# Fitting a minibinder to a charged site on an archaeal phosphatase

How does a small protein grip a surface that water already suits so well? This site on an archaeal histidine phosphatase family protein mixes arginines, histidines and acidic residues with a few nonpolar side chains. Covering polar groups strips away their water, and a binder has to repay that cost with well-placed partners.

The target sequence is: MNRRLVIMRHAHSSKDDPHLVDHDRPLDERGLRDSPSVAKEILKRGWKPNHIFVSSSLRTIQTLENLGPELSVIPKSIEERLYLSSLETLLSIVESIPGNTTQMIISHNPGCEMLLEKLSGELEIMPTASVALMMERNGKWNLLDLIRPNNLG

The starting design, a helical minibinder of 90 residues, is: MSRQDELRRLIRRLKRAIDEFDPDALSRRQKAVYRRLRRALFEGAEDDIDSDDFIEAYEFYVKNADPRDEAAFYPLEEALADFVDFLLHN

Here is the predicted structure of the unmutated complex.
Amino acid sequence: MNRRLVIMRHAHSSKDDPHLVDHDRPLDERGLRDSPSVAKEILKRGWKPNHIFVSSSLRTIQTLENLGPELSVIPKSIEERLYLSSLETLLSIVESIPGNTTQMIISHNPGCEMLLEKLSGELEIMPTASVALMMERNGKWNLLDLIRPNNLG
Amino acid sequence: MSRQDELRRLIRRLKRAIDEFDPDALSRRQKAVYRRLRRALFEGAEDDIDSDDFIEAYEFYVKNADPRDEAAFYPLEEALADFVDFLLHN
């Protein structure tokens, strides 16, 4: 019985409007370009998720909306608790993943990097829009691939 | 002082604050912020800074703060807050 987890850090976001609170900062033009490019790689590898957990922040929601038509229509849970979430919150979602499914989390650092390290033992940098493809076999999580927008092309 | 000169000054201040910590004395939350900042500052080019690396680290720390261990982290938090303020307004 195998579980697959896609961990994605939101795409590059704007700091142009200093009157916005952090929760409401949108993607910038780079983030809008990077989102569909990494989505293409997720689909190419056959990692289309069954469900997507996404932080309530604007930049994470816009990241999801810009992953293209095959991913944006997937059932999603918009979760305020995922906004700048602790490792404990992320782990509770992972524990809930059904066997033989692929689930996706779209969230923030350092939480994304902490979760990757906790599950796989690997110390990897997750720049904006990066995607970790994780697989669990026999109770053990492994990092199979880390997709970065700067490594595409 | 130019924007680039102020950026370099703030980065050096933040690097100094990071180098003064014993990471083994930090809480798990503090260590997560410390590690993220260290990677961003020492593995990246100073003239190609990703603002999200610093803004998110600061906002994560503020959201998840524990008053019982804030005093030990205060010099780094202060340097980070000033840097984030610069990134948001310059």

All the structures and binding outcomes here are computed, and none comes from a laboratory measurement. Each mutant is made from the best design so far and compared with it.

## 1. What does histidine do in place of the binder's Asn64?

The modelled interface improves. Asn64, on helix 3, hydrogen-bonds to the backbone of target Leu84. Histidine keeps that bond and also rests against target Ser86, although binder Lys63 loses its packing against target Tyr83 and Leu84. The ring probably helps by offering a polar group and a broad surface together. His64 is carried forward.

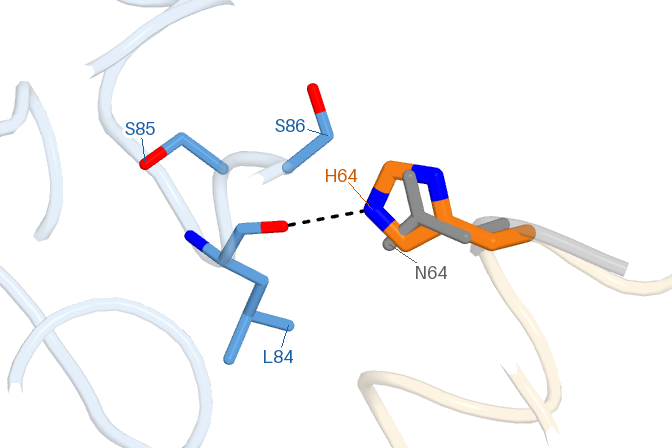
Histidine (orange) in place of Asn64 (gray), with target Leu84, Ser85 and Ser86 in blue. Each close-up shows one of several predicted models, with close polar atoms joined by dashes; the text follows the consensus of the predictions, so the two can differ.

## 2. What happens with glutamate in place of the binder's Asp52?

Predicted binding is about the same, so Asp52 stays. This helix 3 aspartate hydrogen-bonds to target Ser13 and forms a salt bridge with target Arg25. The longer glutamate gives up Ser13, keeps Arg25 and reaches the target's Arg59 and His10. The gains and losses appear to cancel.

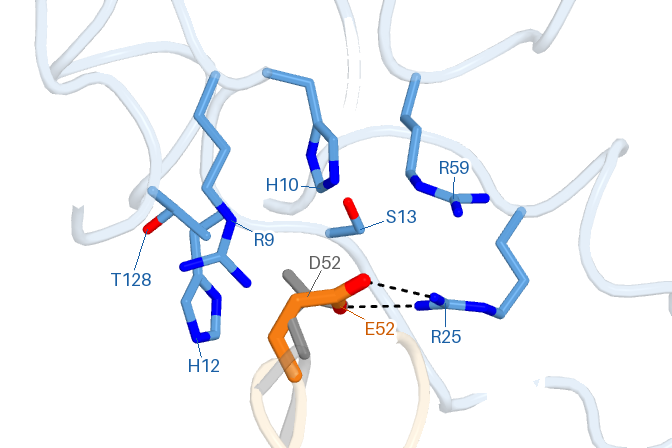
Glutamate in place of Asp52, with target His10, Ser13, Arg25 and Arg59.

## 3. How does lysine fare in place of the binder's Arg36?

The model finds this mutant about as likely to bind, and it is set aside. Arg36, on helix 2, pairs with target Glu113 but also lies near the positive target Arg9. Lysine keeps the salt bridge and adds packing against target Pro110, while binder Asp50 switches from target His12 to Arg9. Exchanging one positive side chain for another seems to matter little.

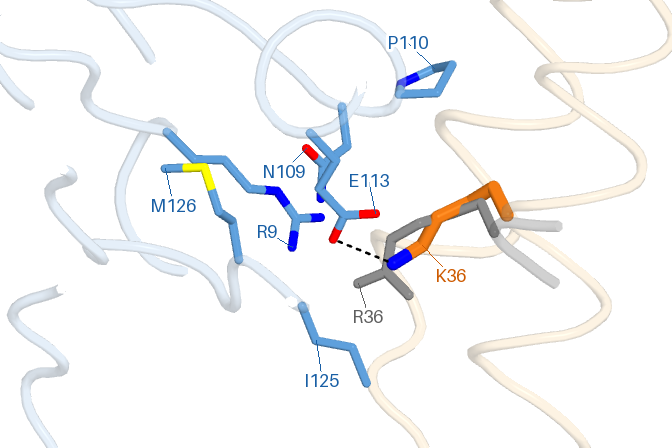
Lysine in place of Arg36, near target Arg9, Pro110 and Glu113.

## 4. What about tyrosine in place of the binder's Asp52?

This mutant is a far poorer predicted binder. The model cannot place it on the target with confidence, so its contacts are unknown. Since glutamate is tolerated here, the likely trouble is the loss of negative charge beside target Arg25, the bulk of the ring, or both.

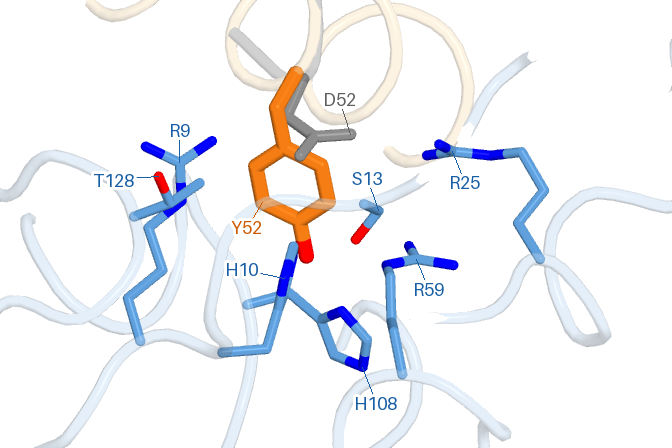
Tyrosine in place of Asp52, laid onto the earlier design's pose, with target Ser13, Arg25 and Arg59.

## 5. What follows from leucine in place of the binder's Arg28?

Expected affinity hardly moves, and Arg28 is kept. The helix 2 arginine forms a salt bridge with target Glu88, whereas leucine only grazes target Met114. Salt bridges open to water often contribute little, which may be the case here.

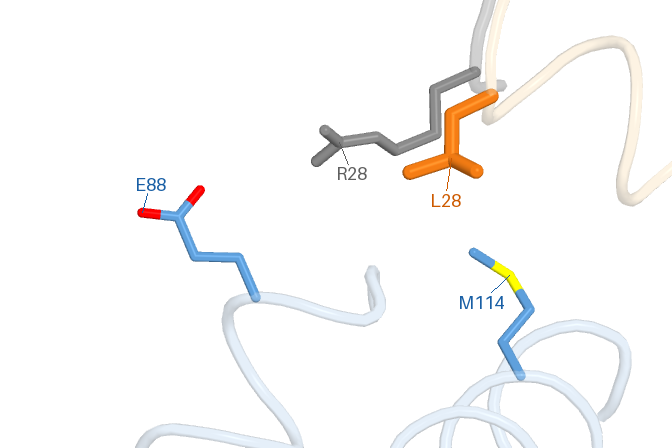
Leucine in place of Arg28, with target Glu88 and Met114.

## 6. What does serine do in place of the binder's Phe60?

The modelled interface deteriorates sharply. Phe60, on helix 3, lies against target Pro110, while the small, polar serine finds no lasting partner. The binder shifts, losing contacts that include the salt bridge from its Arg35 to target Glu117 and the hydrogen bond from its Asp50 to target His12. This suggests that the ring helps seat the whole binder.

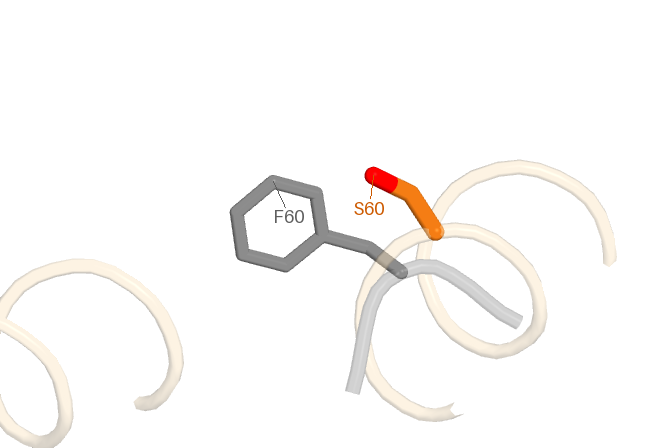
Serine in place of Phe60, with the old binder laid onto the new pose.

## 7. And isoleucine in place of the binder's Phe60?

Predicted binding is much weaker, and no reliable bound arrangement emerges. Taken with the serine result, this implies that being nonpolar is not enough. A flat aromatic face may fit target Pro110 in a way that neither a small side chain nor a branched one can.

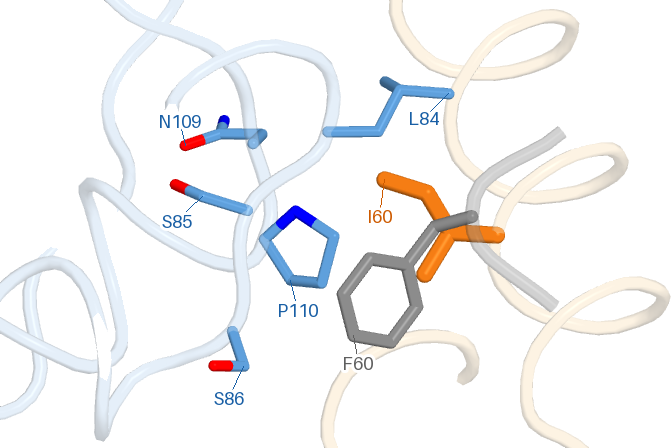
Isoleucine in place of Phe60, with target Leu84, Asn109 and Pro110.

## 8. How does leucine fare in place of the binder's Lys63?

The mutant is a comparable predicted binder, so Lys63 remains. This helix 3 lysine hydrogen-bonds to the backbone of target Tyr83, and leucine instead leans on neighbouring Leu84. A polar contact seems to be traded for a nonpolar one of similar worth.

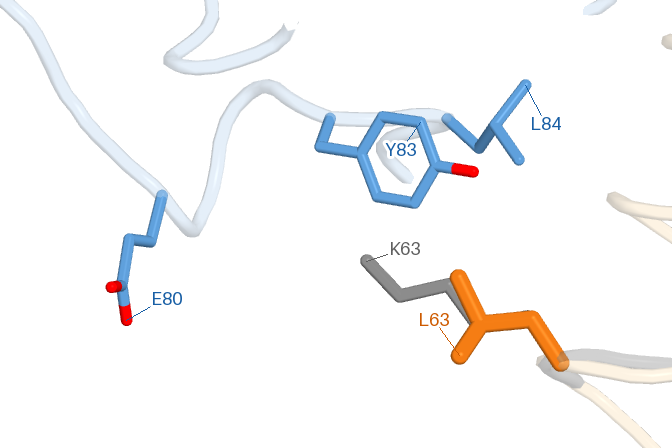
Leucine in place of Lys63, with target Glu80, Tyr83 and Leu84.

## 9. What happens with valine in place of the binder's His64?

The substitution is expected to reduce affinity greatly. Valine loses both the hydrogen bond to the backbone of target Leu84 and the packing against target Ser86. Asparagine and histidine can each donate that bond, so the position appears to need a donor with enough reach.

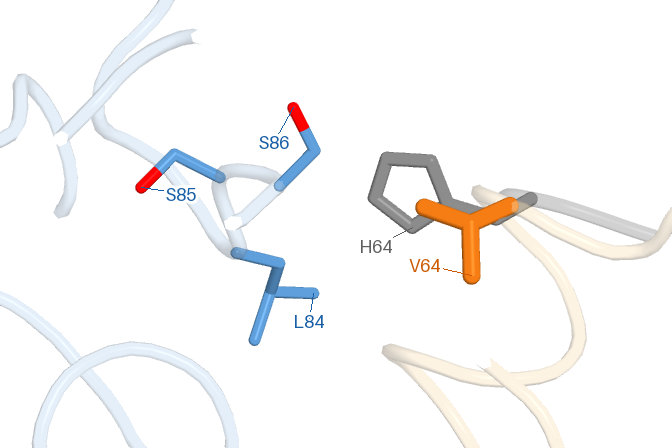
Valine in place of His64, beside target Leu84, Ser85 and Ser86.

## 10. What about phenylalanine in place of the binder's Arg35?

Predicted binding holds level, and Arg35 stays. Its salt bridge from helix 2 to target Glu117 disappears, and the ring makes no consistent contact in return. That charge pair apparently carries little of the load.

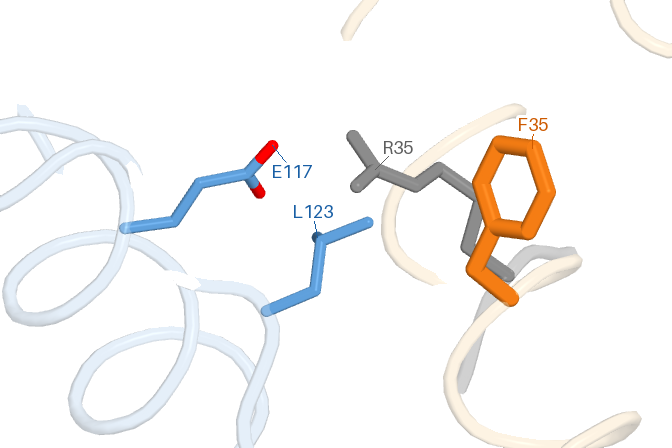
Phenylalanine in place of Arg35, with target Glu117 and Leu123.

## 11. What does arginine do in place of the binder's Glu59?

By the model, this mutant is far less likely to bind. Glu59, on helix 3, touches target Asp22 despite their shared negative charge, so a positive residue might look like a natural fit. Yet the mutant yields no trustworthy pose, and the contacts do not explain why. Repulsion from nearby target Arg25 is one possibility.

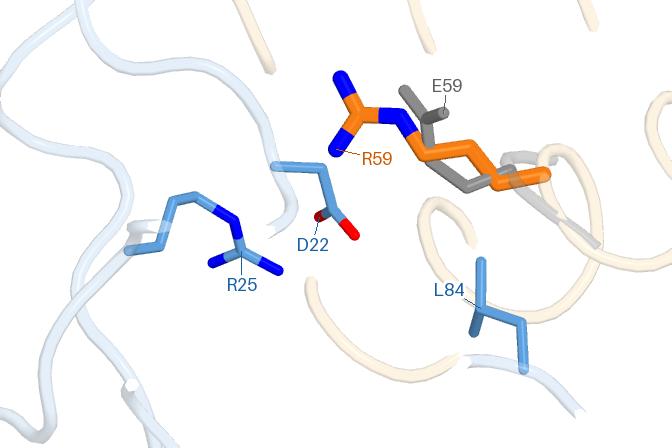
Arginine in place of binder Glu59, with target Asp22, Arg25 and Leu84.

## 12. What follows from phenylalanine in place of the binder's Asn90?

The modelled interface is neither better nor worse, and the substitution is dropped. Asn90, the binder's last residue, only brushes target Lys15, and phenylalanine settles against nothing on the target. There seems to be little here to lose.

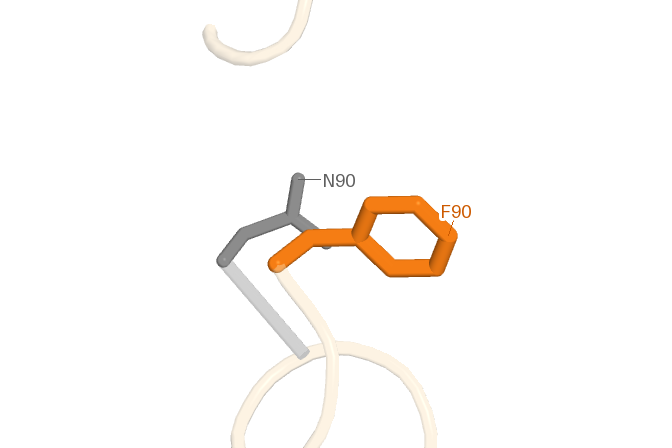
Phenylalanine in place of Asn90, with no target residue near enough to draw.

## 13. How does glutamine fare in place of the binder's Arg28?

Affinity is expected to stay much the same, so arginine remains. The neutral glutamine gives up the salt bridge to target Glu88 and only skims target Leu87. As with leucine, the charge looks dispensable.

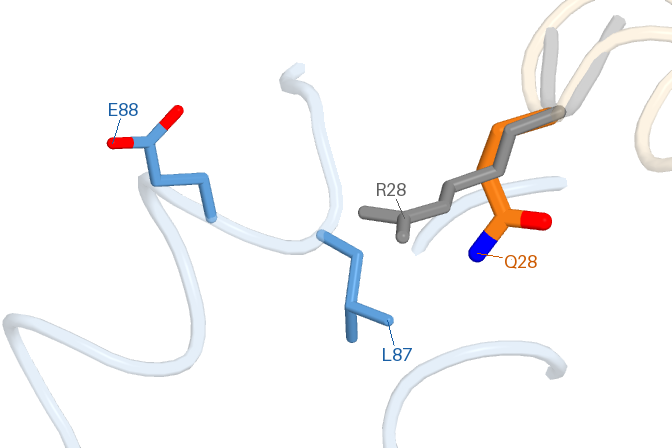
Glutamine in place of Arg28, with target Leu87 and Glu88.

## 14. What happens with isoleucine in place of the binder's Leu88?

Predicted binding is essentially unchanged, and Leu88 is retained. On helix 4, leucine makes glancing contact with target Lys15 and Pro18. Isoleucine sits more fully against Pro18, but the added packing is apparently too modest to matter.

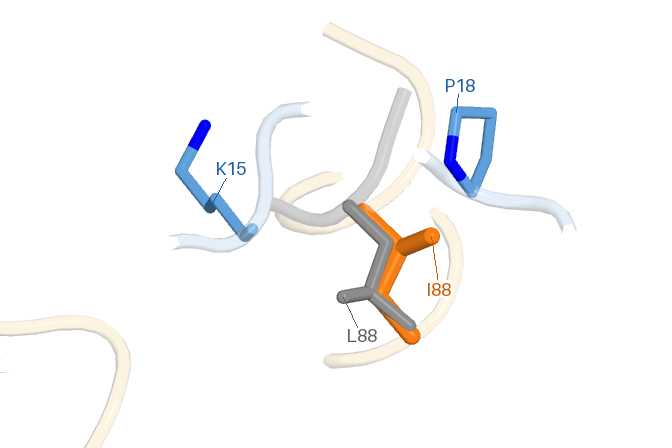
Isoleucine in place of binder Leu88, with target Lys15 and Pro18.

## 15. What about tyrosine in place of the binder's Glu56?

The result is a much poorer predicted binder, which the model cannot position reliably. From helix 3, Glu56 forms salt bridges with target Arg9 and Arg59, and hydrogen-bonds to the target's His10, His108 and Asn109 backbone. Such a cluster is well suited to holding an anion. A bulky, neutral tyrosine probably can neither fit it nor balance its charge.

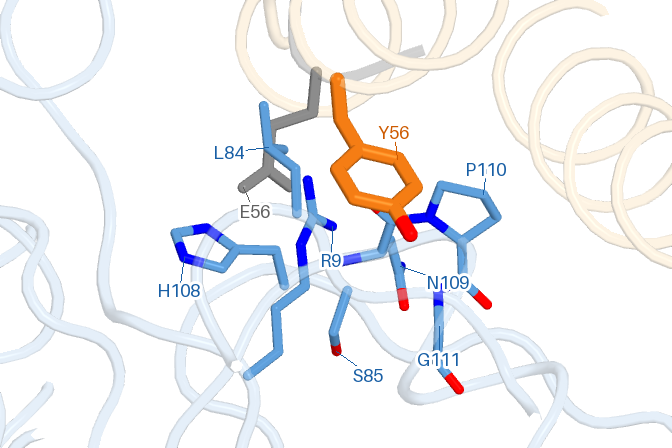
Tyrosine in place of Glu56, laid onto the earlier design's pose, with target Arg9, His108 and Asn109.

## 16. What does valine do in place of the binder's Asn90?

The model rates binding as about equally likely, so Asn90 stays. A faint contact with target Lys15 gives way to one with target Pro18. Binder Leu87 also loses its backbone hydrogen bond to Lys15, and binder His89 its packing against Pro18, which suggests that this end of the chain contributes little.

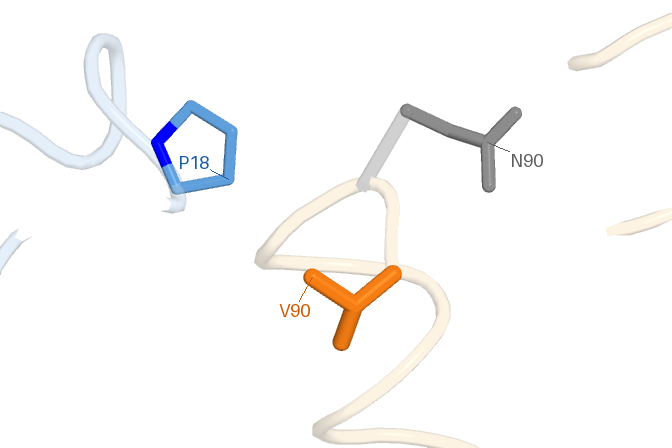
Valine in place of Asn90, near target Pro18, with the old binder laid onto the new pose.

## 17. What follows from glutamate in place of the binder's Arg28?

Predicted affinity is again similar, and the mutant is not kept. The salt bridge to target Glu88 is gone, and glutamate has no stable contact with the target. Tolerance of a reversed charge strengthens the inference that this position is peripheral.

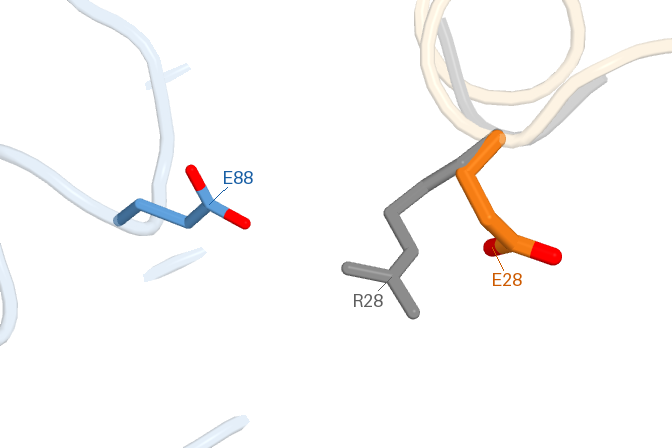
Glutamate in place of Arg28, with target Glu88.

## 18. How does isoleucine fare in place of the binder's Arg36?

This substitution is expected to enhance affinity, and it is carried forward. Isoleucine gives up the salt bridge with target Glu113, removes a positive charge near target Arg9 and nestles against target Asn109 and Pro110. Elsewhere, binder Arg28 gains packing against target Leu87, and binder Arg3 no longer lies near target Lys15.

Lysine also reaches Pro110 and separates Arg3 from Lys15, without a predicted gain. The advantage therefore probably comes from having a compact, uncharged side chain on this patch.

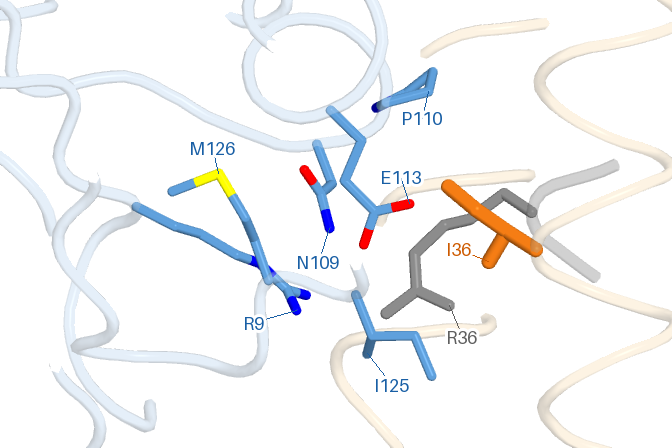
Isoleucine in place of Arg36, with target Arg9, Asn109, Pro110 and Glu113.

## What this target wants from a binder

The best design overall has histidine in place of Asn64 and isoleucine in place of Arg36. It is a far better predicted binder than the starting design, and its interface is modelled with confidence.

Its sequence is: MSRQDELRRLIRRLKRAIDEFDPDALSRRQKAVYRILRRALFEGAEDDIDSDDFIEAYEFYVKHADPRDEAAFYPLEEALADFVDFLLHN

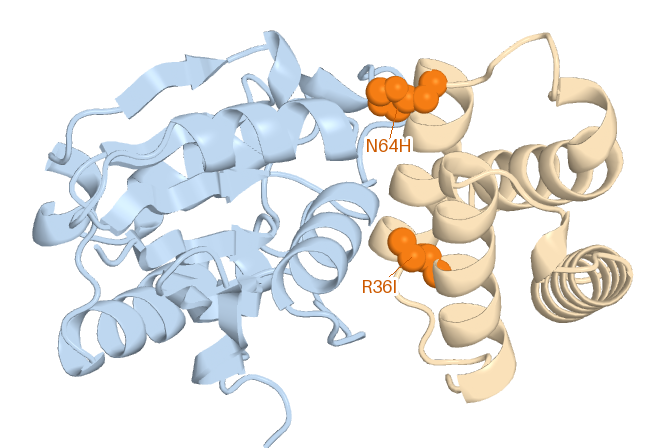
The final complex, with the target in pale blue, the binder in pale orange, and binder Ile36 and His64 as orange spheres.

The predictions favor an interface built on the binder's helix 3, with acidic side chains facing the target's arginines and histidines: glutamate at 56, and aspartate or glutamate at 52. Beside these, they favor phenylalanine at 60 against target Pro110 and Met114, and a hydrogen-bond donor at 64 for the backbone of target Leu84, with histidine the best of those tried. On helix 2, they prefer nonpolar isoleucine at 36 to either arginine or lysine.

By the model, the binder substitutions to avoid are tyrosine at 52 or 56, serine or isoleucine at 60, valine at 64 and arginine at 59. Binder positions 28, 35, 63, 88 and 90 tolerate everything tried there. For this site, the predictions favor preserving the central acids and the packing around them over holding on to every salt bridge.